Designing a minibinder against an Actinomycetes S1 motif domain-containing protein

The chemical problem at this site is that acidic side chains sit among aromatic rings, small hydrophobic groups and glycine-containing loops. A binder has to cover the nonpolar parts while compensating any polar group it takes away from water. The target is an S1 motif domain-containing protein from Actinomycetes, and the binder is a 76-residue minibinder.

Target sequence: MDVVVEVGGWEHECCGDAIERNQLVDVRCIRYVGPDGLLRLAESRHGGLDVPADQRIRGRVTEIRVVQAGGVTQAVLRVPSGQALRGFGDDDDGHLEDPWTGDVVPSATSEFLVTVRTSRR

Starting binder: QRKIPPSDPRQAYIEGNFFVIVDKDGNREEIPLSDEDEKMMKDFFELNFGVDITDKNLPISYVFIAIHFYFRYIAQ

This is the structural model for those sequences.
């Protein structure tokens, strides 16, 4: 079963490690209802267990997409580390790449959708 | 456009028409909110968690959720 996890923003830019396709991940998420009424999962790296709507997602990353202006998403090879996205990566400049062509993918956001294939349900 | 630095936030709350973030060193950032955005954040916290985001002493998990919500839905 595939689930989509929101990764990025300040949580990832603070302290997030790079995420690559086919990587095994184990992420703690907050389940929430967005302003559009849709149920969403967001990675939460710094929260404790004091939030009743948390969910642990474990599995293999099958796809990564960056969120672009207008809500359109685009496939990318990886989520750079938070340090790289902030410009502090020593061997990672934080650029995004198309997974098929290698072309640079410009983005107005640091928000990513990470599809995780889990064994659950 | 302003990014929140990853400097270990300890508080996040709405005060007046501002979203306020305070880090562990006491550095304070006040971000103006429109009336619509203020209502959106308050409604989000009430709907999802039954909590009041004007409470300055929310547990740390809500601090992180508030910051996530702001940058996901408002700062865009």
């Amino acid at each position: 079963m595939d689930v989509v996890v929101e990764v990025g923003g300040w949580e990832h830019e603070c302290c997030g490690d790079a995420i690559e396709r086919n990587q095994l991940v184990d992420v703690r998420c907050i389940r929430y209802v967005g302003p559009d009424g849709l149920l969403r999962l967001a990675e939460s790296r710094h929260g404790g267990l004091d939030v009743p709507a948390d969910q642990r997602i474990r599995g293999r990353v099958t796809e990564i997409r960056v969120v672009q202006a207008g809500g359109v998403t685009q496939a990318v090879l990886r989520v750079p580390s938070g340090q790289a996205l902030r410009g502090f990566g020593d061997d990672d400049d934080g650029h995004l790449e198309d997974p098929w062509t290698g072309d640079v993918v410009p983005s107005a956001t640091s928000e990513f959708l990470v599809t995780v294939r889990t064994s659950r349900r | 456009q302003r990014k929140i630095p990853p400097s270990d936030p300890r508080q996040a709350y709405i005060e007046g028409n501002f979203f306020v973030i305070v880090d562990k060193d006491g550095n304070r950032e006040e971000i103006p909110l429109s009336d619509e955005d203020e209502k959106m954040m308050k409604d989000f916290f009430e709907l999802n968690f039954g909590v009041d985001i004007t409470d300055k002493n929310l547990p740390i998990s809500y601090v992180f959720i508030a910051i996530h919500f702001y940058f996901r839905y408002i700062a865009q």

All structures and binding effects here are computed, and none has been measured. The starting binder meets the target with an N-terminal loop and two helices. Each round edits the best design so far, which I call the parent sequence. Residues belong to the binder unless labelled as the target's.

1. The edit is F64Y in helix 2, where phenylalanine rests against target W10, H46 and G47. Compared with the parent sequence, the binder carrying F64Y shows essentially no change in predicted affinity. Tyrosine keeps target W10 and H46 but loses target G47, and its hydroxyl apparently adds little. The edit is dropped.

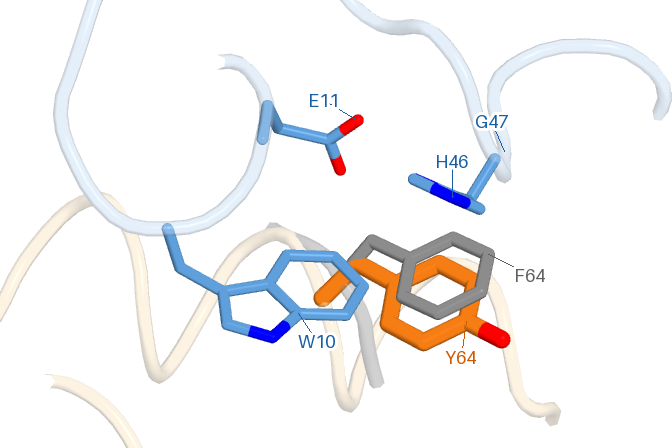
F64Y, with the old side chain gray, the new one orange, and target W10, E11, H46 and G47 blue. Only one of the repeated predictions is pictured each time, with dashes for its possible hydrogen bonds; only those that persist from model to model count as bonds in the text.

2. I67H replaces a helix 2 isoleucine that grazes target W10. For this variant, predicted affinity relative to the parent sequence stays about level. Histidine is just as peripheral, which probably explains the tolerance. Elsewhere, D8 reaches target W10 and F64 loses target G47. I67 stays.

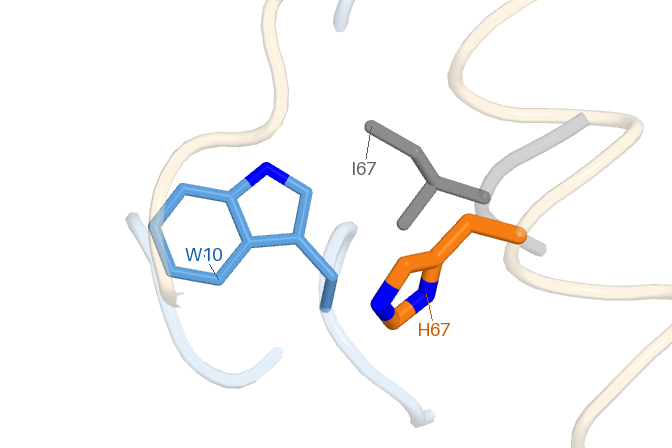
I67H beside target W10.

3. P5K changes a loop proline with no stable target contact, and F44L changes a helix 1 ring lying against target Y32. Modelled affinity is greatly increased relative to the parent sequence. K5 finds no steady partner, while L44 settles against target G34 and P35. F69 moves from target P35 to target Y32, and F64 loses target G47. The smaller leucine may let both helices seat better, though neither edit is tested alone. Both carry forward.

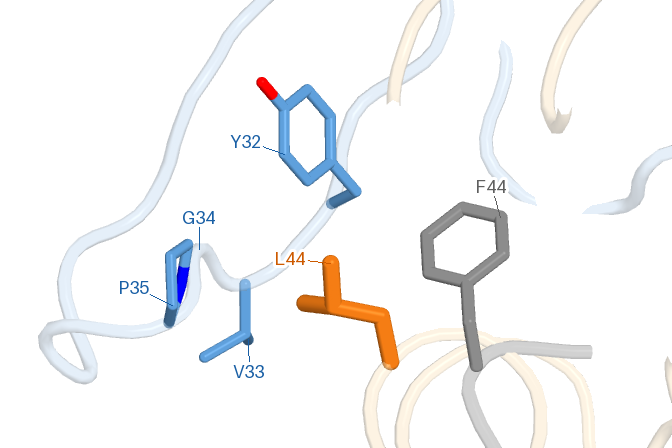
F44L with target Y32, V33, G34 and P35.

4. N48D alters a helix 1 asparagine that touches target Y32 and hydrogen-bonds to the backbone of target V33. Compared with the parent sequence, this binder shows a large loss of predicted affinity. Aspartate keeps both interactions and leans on target V33, which L47 loses. Partly burying a negative charge against an already acidic target is the likely cost. N48 stays.

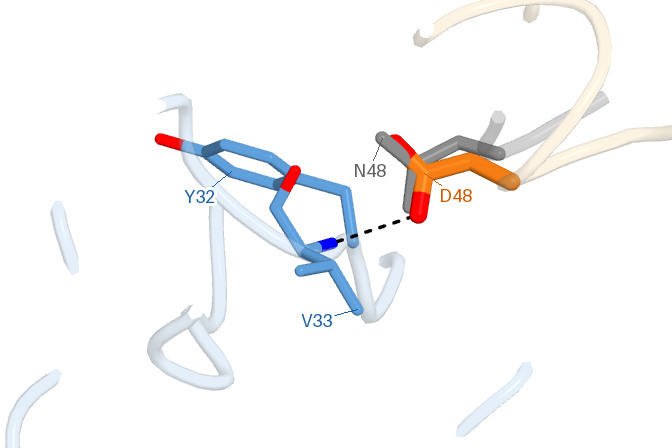
N48D with target Y32 and V33.

5. S7R replaces a loop serine that has no lasting partner. For the S7R variant, expected affinity stays roughly level with the parent sequence. Arginine only brushes target W10, suggesting that positive charge does little without a well-placed acid. The edit is dropped.

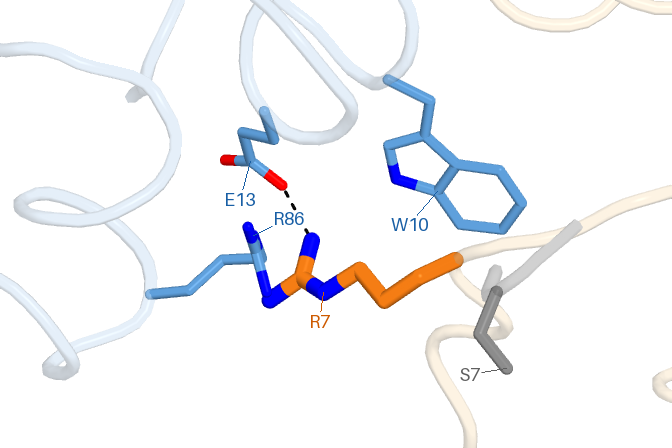
S7R with target W10, E13 and R86.

6. This round combines R2V, N48K and F69L. Loop residue R2 forms a salt bridge with target E13, N48 holds the backbone of target V33, and both N48 and helix 2's F69 touch target Y32. Predicted affinity is sharply decreased relative to the parent sequence. No reliable bound arrangement emerges, so contacts cannot assign blame. None of the edits is kept.

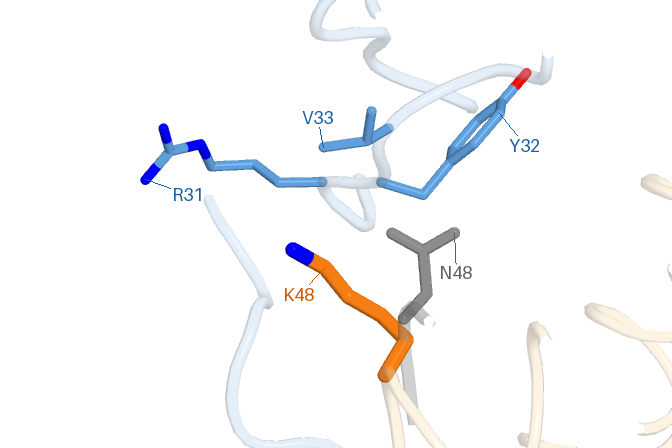
N48K with target R31, Y32 and V33.

7. Q1N, N48Q and R72W come together. Q1 skims target A108, N48 engages target Y32 and V33, and R72 in helix 2 pairs with target E6 near the like-charged target R40. Against the parent sequence, this binder shows a large loss of computed affinity. Its placement is uncertain, but a longer amide could misalign the backbone hydrogen bond, and tryptophan cannot make a salt bridge. All three are dropped.

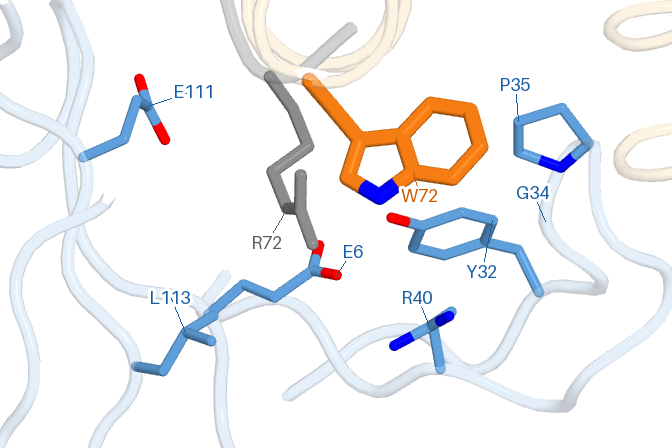
R72W, with the variant laid onto the earlier design's pose, near target E6, Y32, R40 and E111.

8. F64I replaces the ring against target W10 and H46, and R72K replaces the partner of target E6. For this variant, predicted affinity relative to the parent sequence falls. I64 keeps both neighbours, K72 bridges target E6 and E111, and F71 reaches target W10. H68 trades target E6 and A42 for a hydrogen bond to target E11. Losing the aromatic face may outweigh the added salt bridge, but the edits are not separated. Neither is kept.

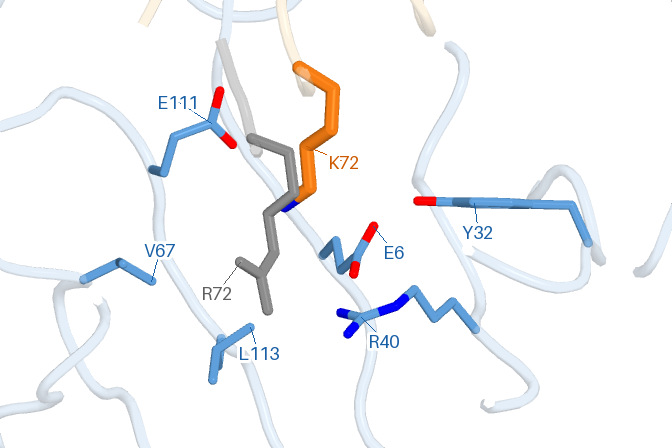
R72K with target E6, R40 and E111.

9. The edits are Q1E, L44K and Y73W. Q1 grazes target A108, L44 covers target G34 and P35, and Y73 in helix 2 lies against target Y32 and P35, hydrogen-bonding to the former. Modelled affinity is greatly decreased relative to the parent sequence, with no dependable pose. A charge on a nonpolar patch and a bulkier ring lacking the hydroxyl are both plausible causes. The parent sequence stands.

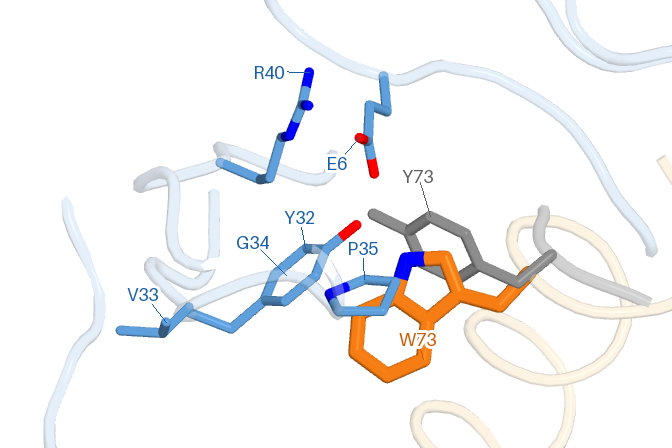
Y73W, with the variant laid onto the earlier design's pose, near target Y32, P35 and R40.

10. D8E lengthens a loop residue without steady contacts, and F64Y revisits the ring on target W10 and H46. Compared with the parent sequence, this binder shows no real change in predicted affinity. E8 stays unengaged, Y64 adds target E11, and F71 gains target W10. Either ring seems to serve at position 64. Neither edit is kept.

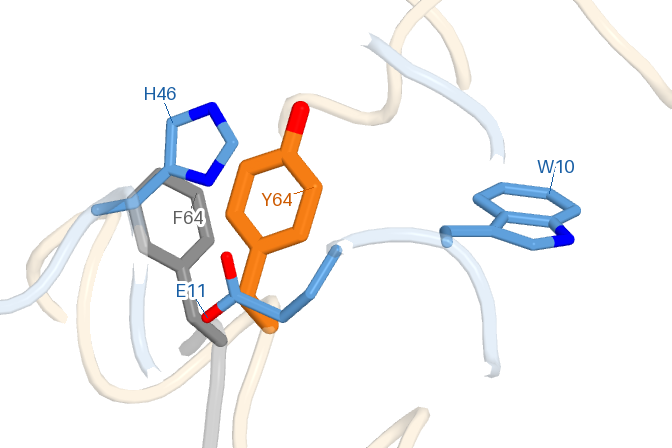
F64Y with target W10, E11 and H46.

11. I67M changes the isoleucine at the edge of target W10. For this variant, computed affinity stays about level with the parent sequence. Methionine makes no persistent contact, so there is presumably little to gain or lose. The edit is dropped.

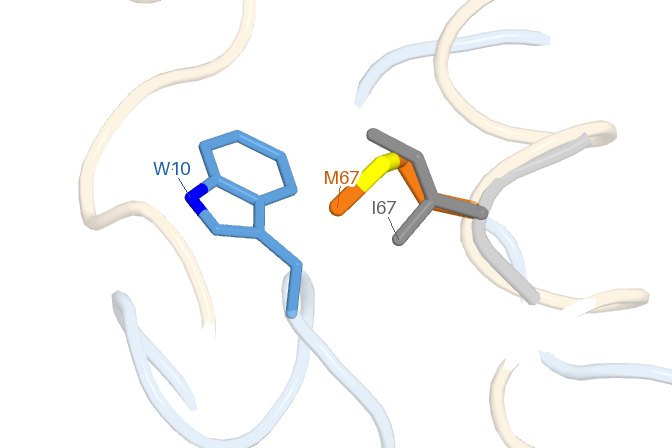
I67M beside target W10.

12. I67M, H68K and F71D all fall in helix 2. I67 grazes target W10, H68 hydrogen-bonds to target E6 and touches target A42, and F71 lies against target E111. Predicted affinity is increased relative to the parent sequence. M67 now rests on target W10. K68 keeps target A42, forms a salt bridge with target E11 and hydrogen-bonds to the backbone of target E43. D71 meets target G9 and hydrogen-bonds to the backbone of target W10, despite nearby target E111, which R72 now bridges. Since I67M alone changes little, this polar network is the likelier explanation, though the edits may cooperate. All three carry forward.

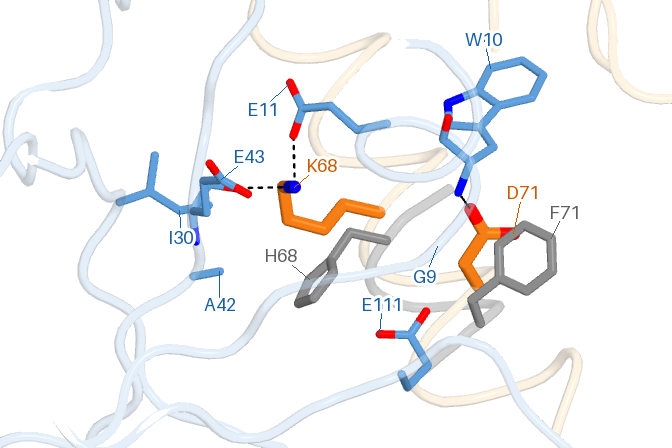
H68K and F71D with target G9, W10, E11, A42, E43 and E111.

13. This round combines P6G, D8E and F69I. Loop residue P6 sits on target W10, D8 has no steady partner, and F69 touches target Y32. Against the parent sequence, this binder shows a loss of expected affinity. The pose shifts, and E8 reaches target W10 while G6 and I69 disengage. K68 loses its salt bridge, and L47 and I65 leave target V33 and V51, respectively. Poorer seating of the helices is a plausible cause. Nothing is kept.

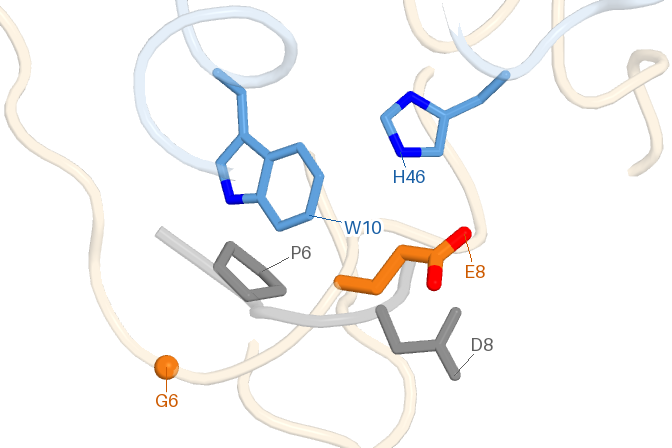
D8E and P6G with target W10 and H46.

14. P6G and F69I, at the residues touching target W10 and Y32, now accompany S7R at the unengaged serine. For this variant, predicted affinity relative to the parent sequence falls. R7 lies on target W10, G6 only skims it, and I69 again loses target Y32. The salt bridges from K5 to target E13 and from R72 to target E111 also go. The edits shared with the previous round are the natural suspects. The parent sequence stands.

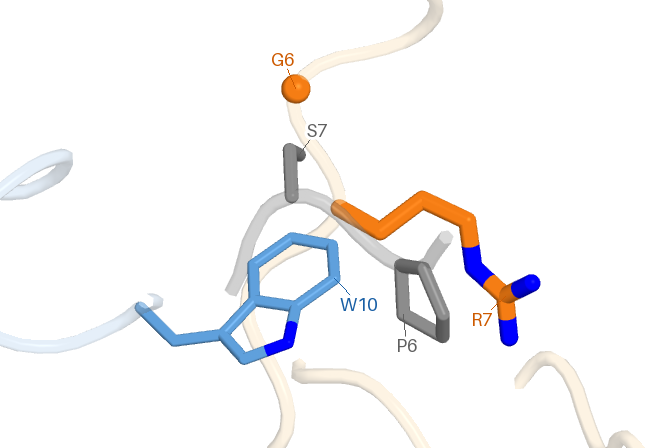
S7R and P6G near target W10, with the old binder laid onto the new pose.

15. P6G alone removes the proline ring from target W10. Modelled affinity is increased relative to the parent sequence. The G6 backbone hydrogen-bonds to target W10, I4 moves against that ring, and K3 replaces K5 as the partner of target E13. Glycine's flexibility probably lets the loop rearrange. This points to F69I as the likely liability in rounds 13 and 14, although it is never tested alone. P6G carries forward.

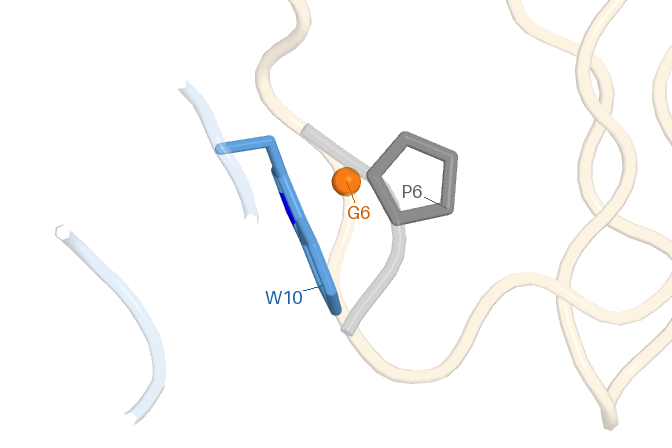
P6G beside target W10.

16. F64Q replaces the ring on target W10 and H46, and Q76R replaces the C-terminal residue touching target T109 and E111. Compared with the parent sequence, this binder shows a large loss of predicted affinity. Q64 keeps its neighbours, while R76 moves to target V67. I4 and G6 let go of target W10, and S61 loses its hydrogen bond to the backbone of target G48. As in round 8, the missing aromatic ring may matter, but the second edit could contribute. Neither is kept.

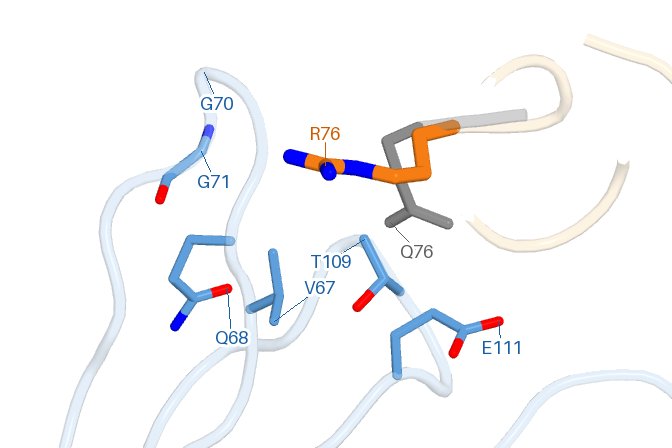
Q76R with target V67, T109 and E111.

The best design is the one from round 15, carrying P5K, P6G, F44L, I67M, H68K and F71D. It is predicted to bind far better than the start, with a confidently modelled interface.

Final binder: QRKIKGSDPRQAYIEGNFFVIVDKDGNREEIPLSDEDEKMMKDLFELNFGVDITDKNLPISYVFIAMKFYDRYIAQ

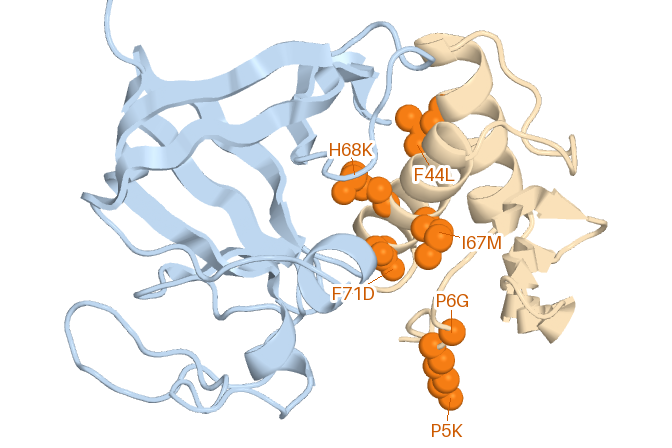
The whole final complex, with the target pale blue, the binder pale orange, and side chains that differ from the start as orange spheres.

So what does this target want? Along target Y32 to P35, the predictions favor aliphatic residues at binder positions 40, 44 and 47, a short neutral amide at 48, and aromatic rings at 69 and 73. Around target W10, they favor phenylalanine or tyrosine at 64 and glycine at 6, with I4 and P9 alongside. Between these patches, I65 covers target I30 and V51, while S61 hydrogen-bonds to target G48 and D50.

The favored design also places its charges specifically: K3, K68 and R72 meet target E13, E11 and E6, respectively, and D71 hydrogen-bonds to the target backbone. Positions 7 and 67 look tolerant. The clearest thing to avoid is aspartate at 48. With less certainty, because the edits come in groups, the predictions also disfavor other replacements of N48, a charge at 44, and loss of the ring at 64 or 69.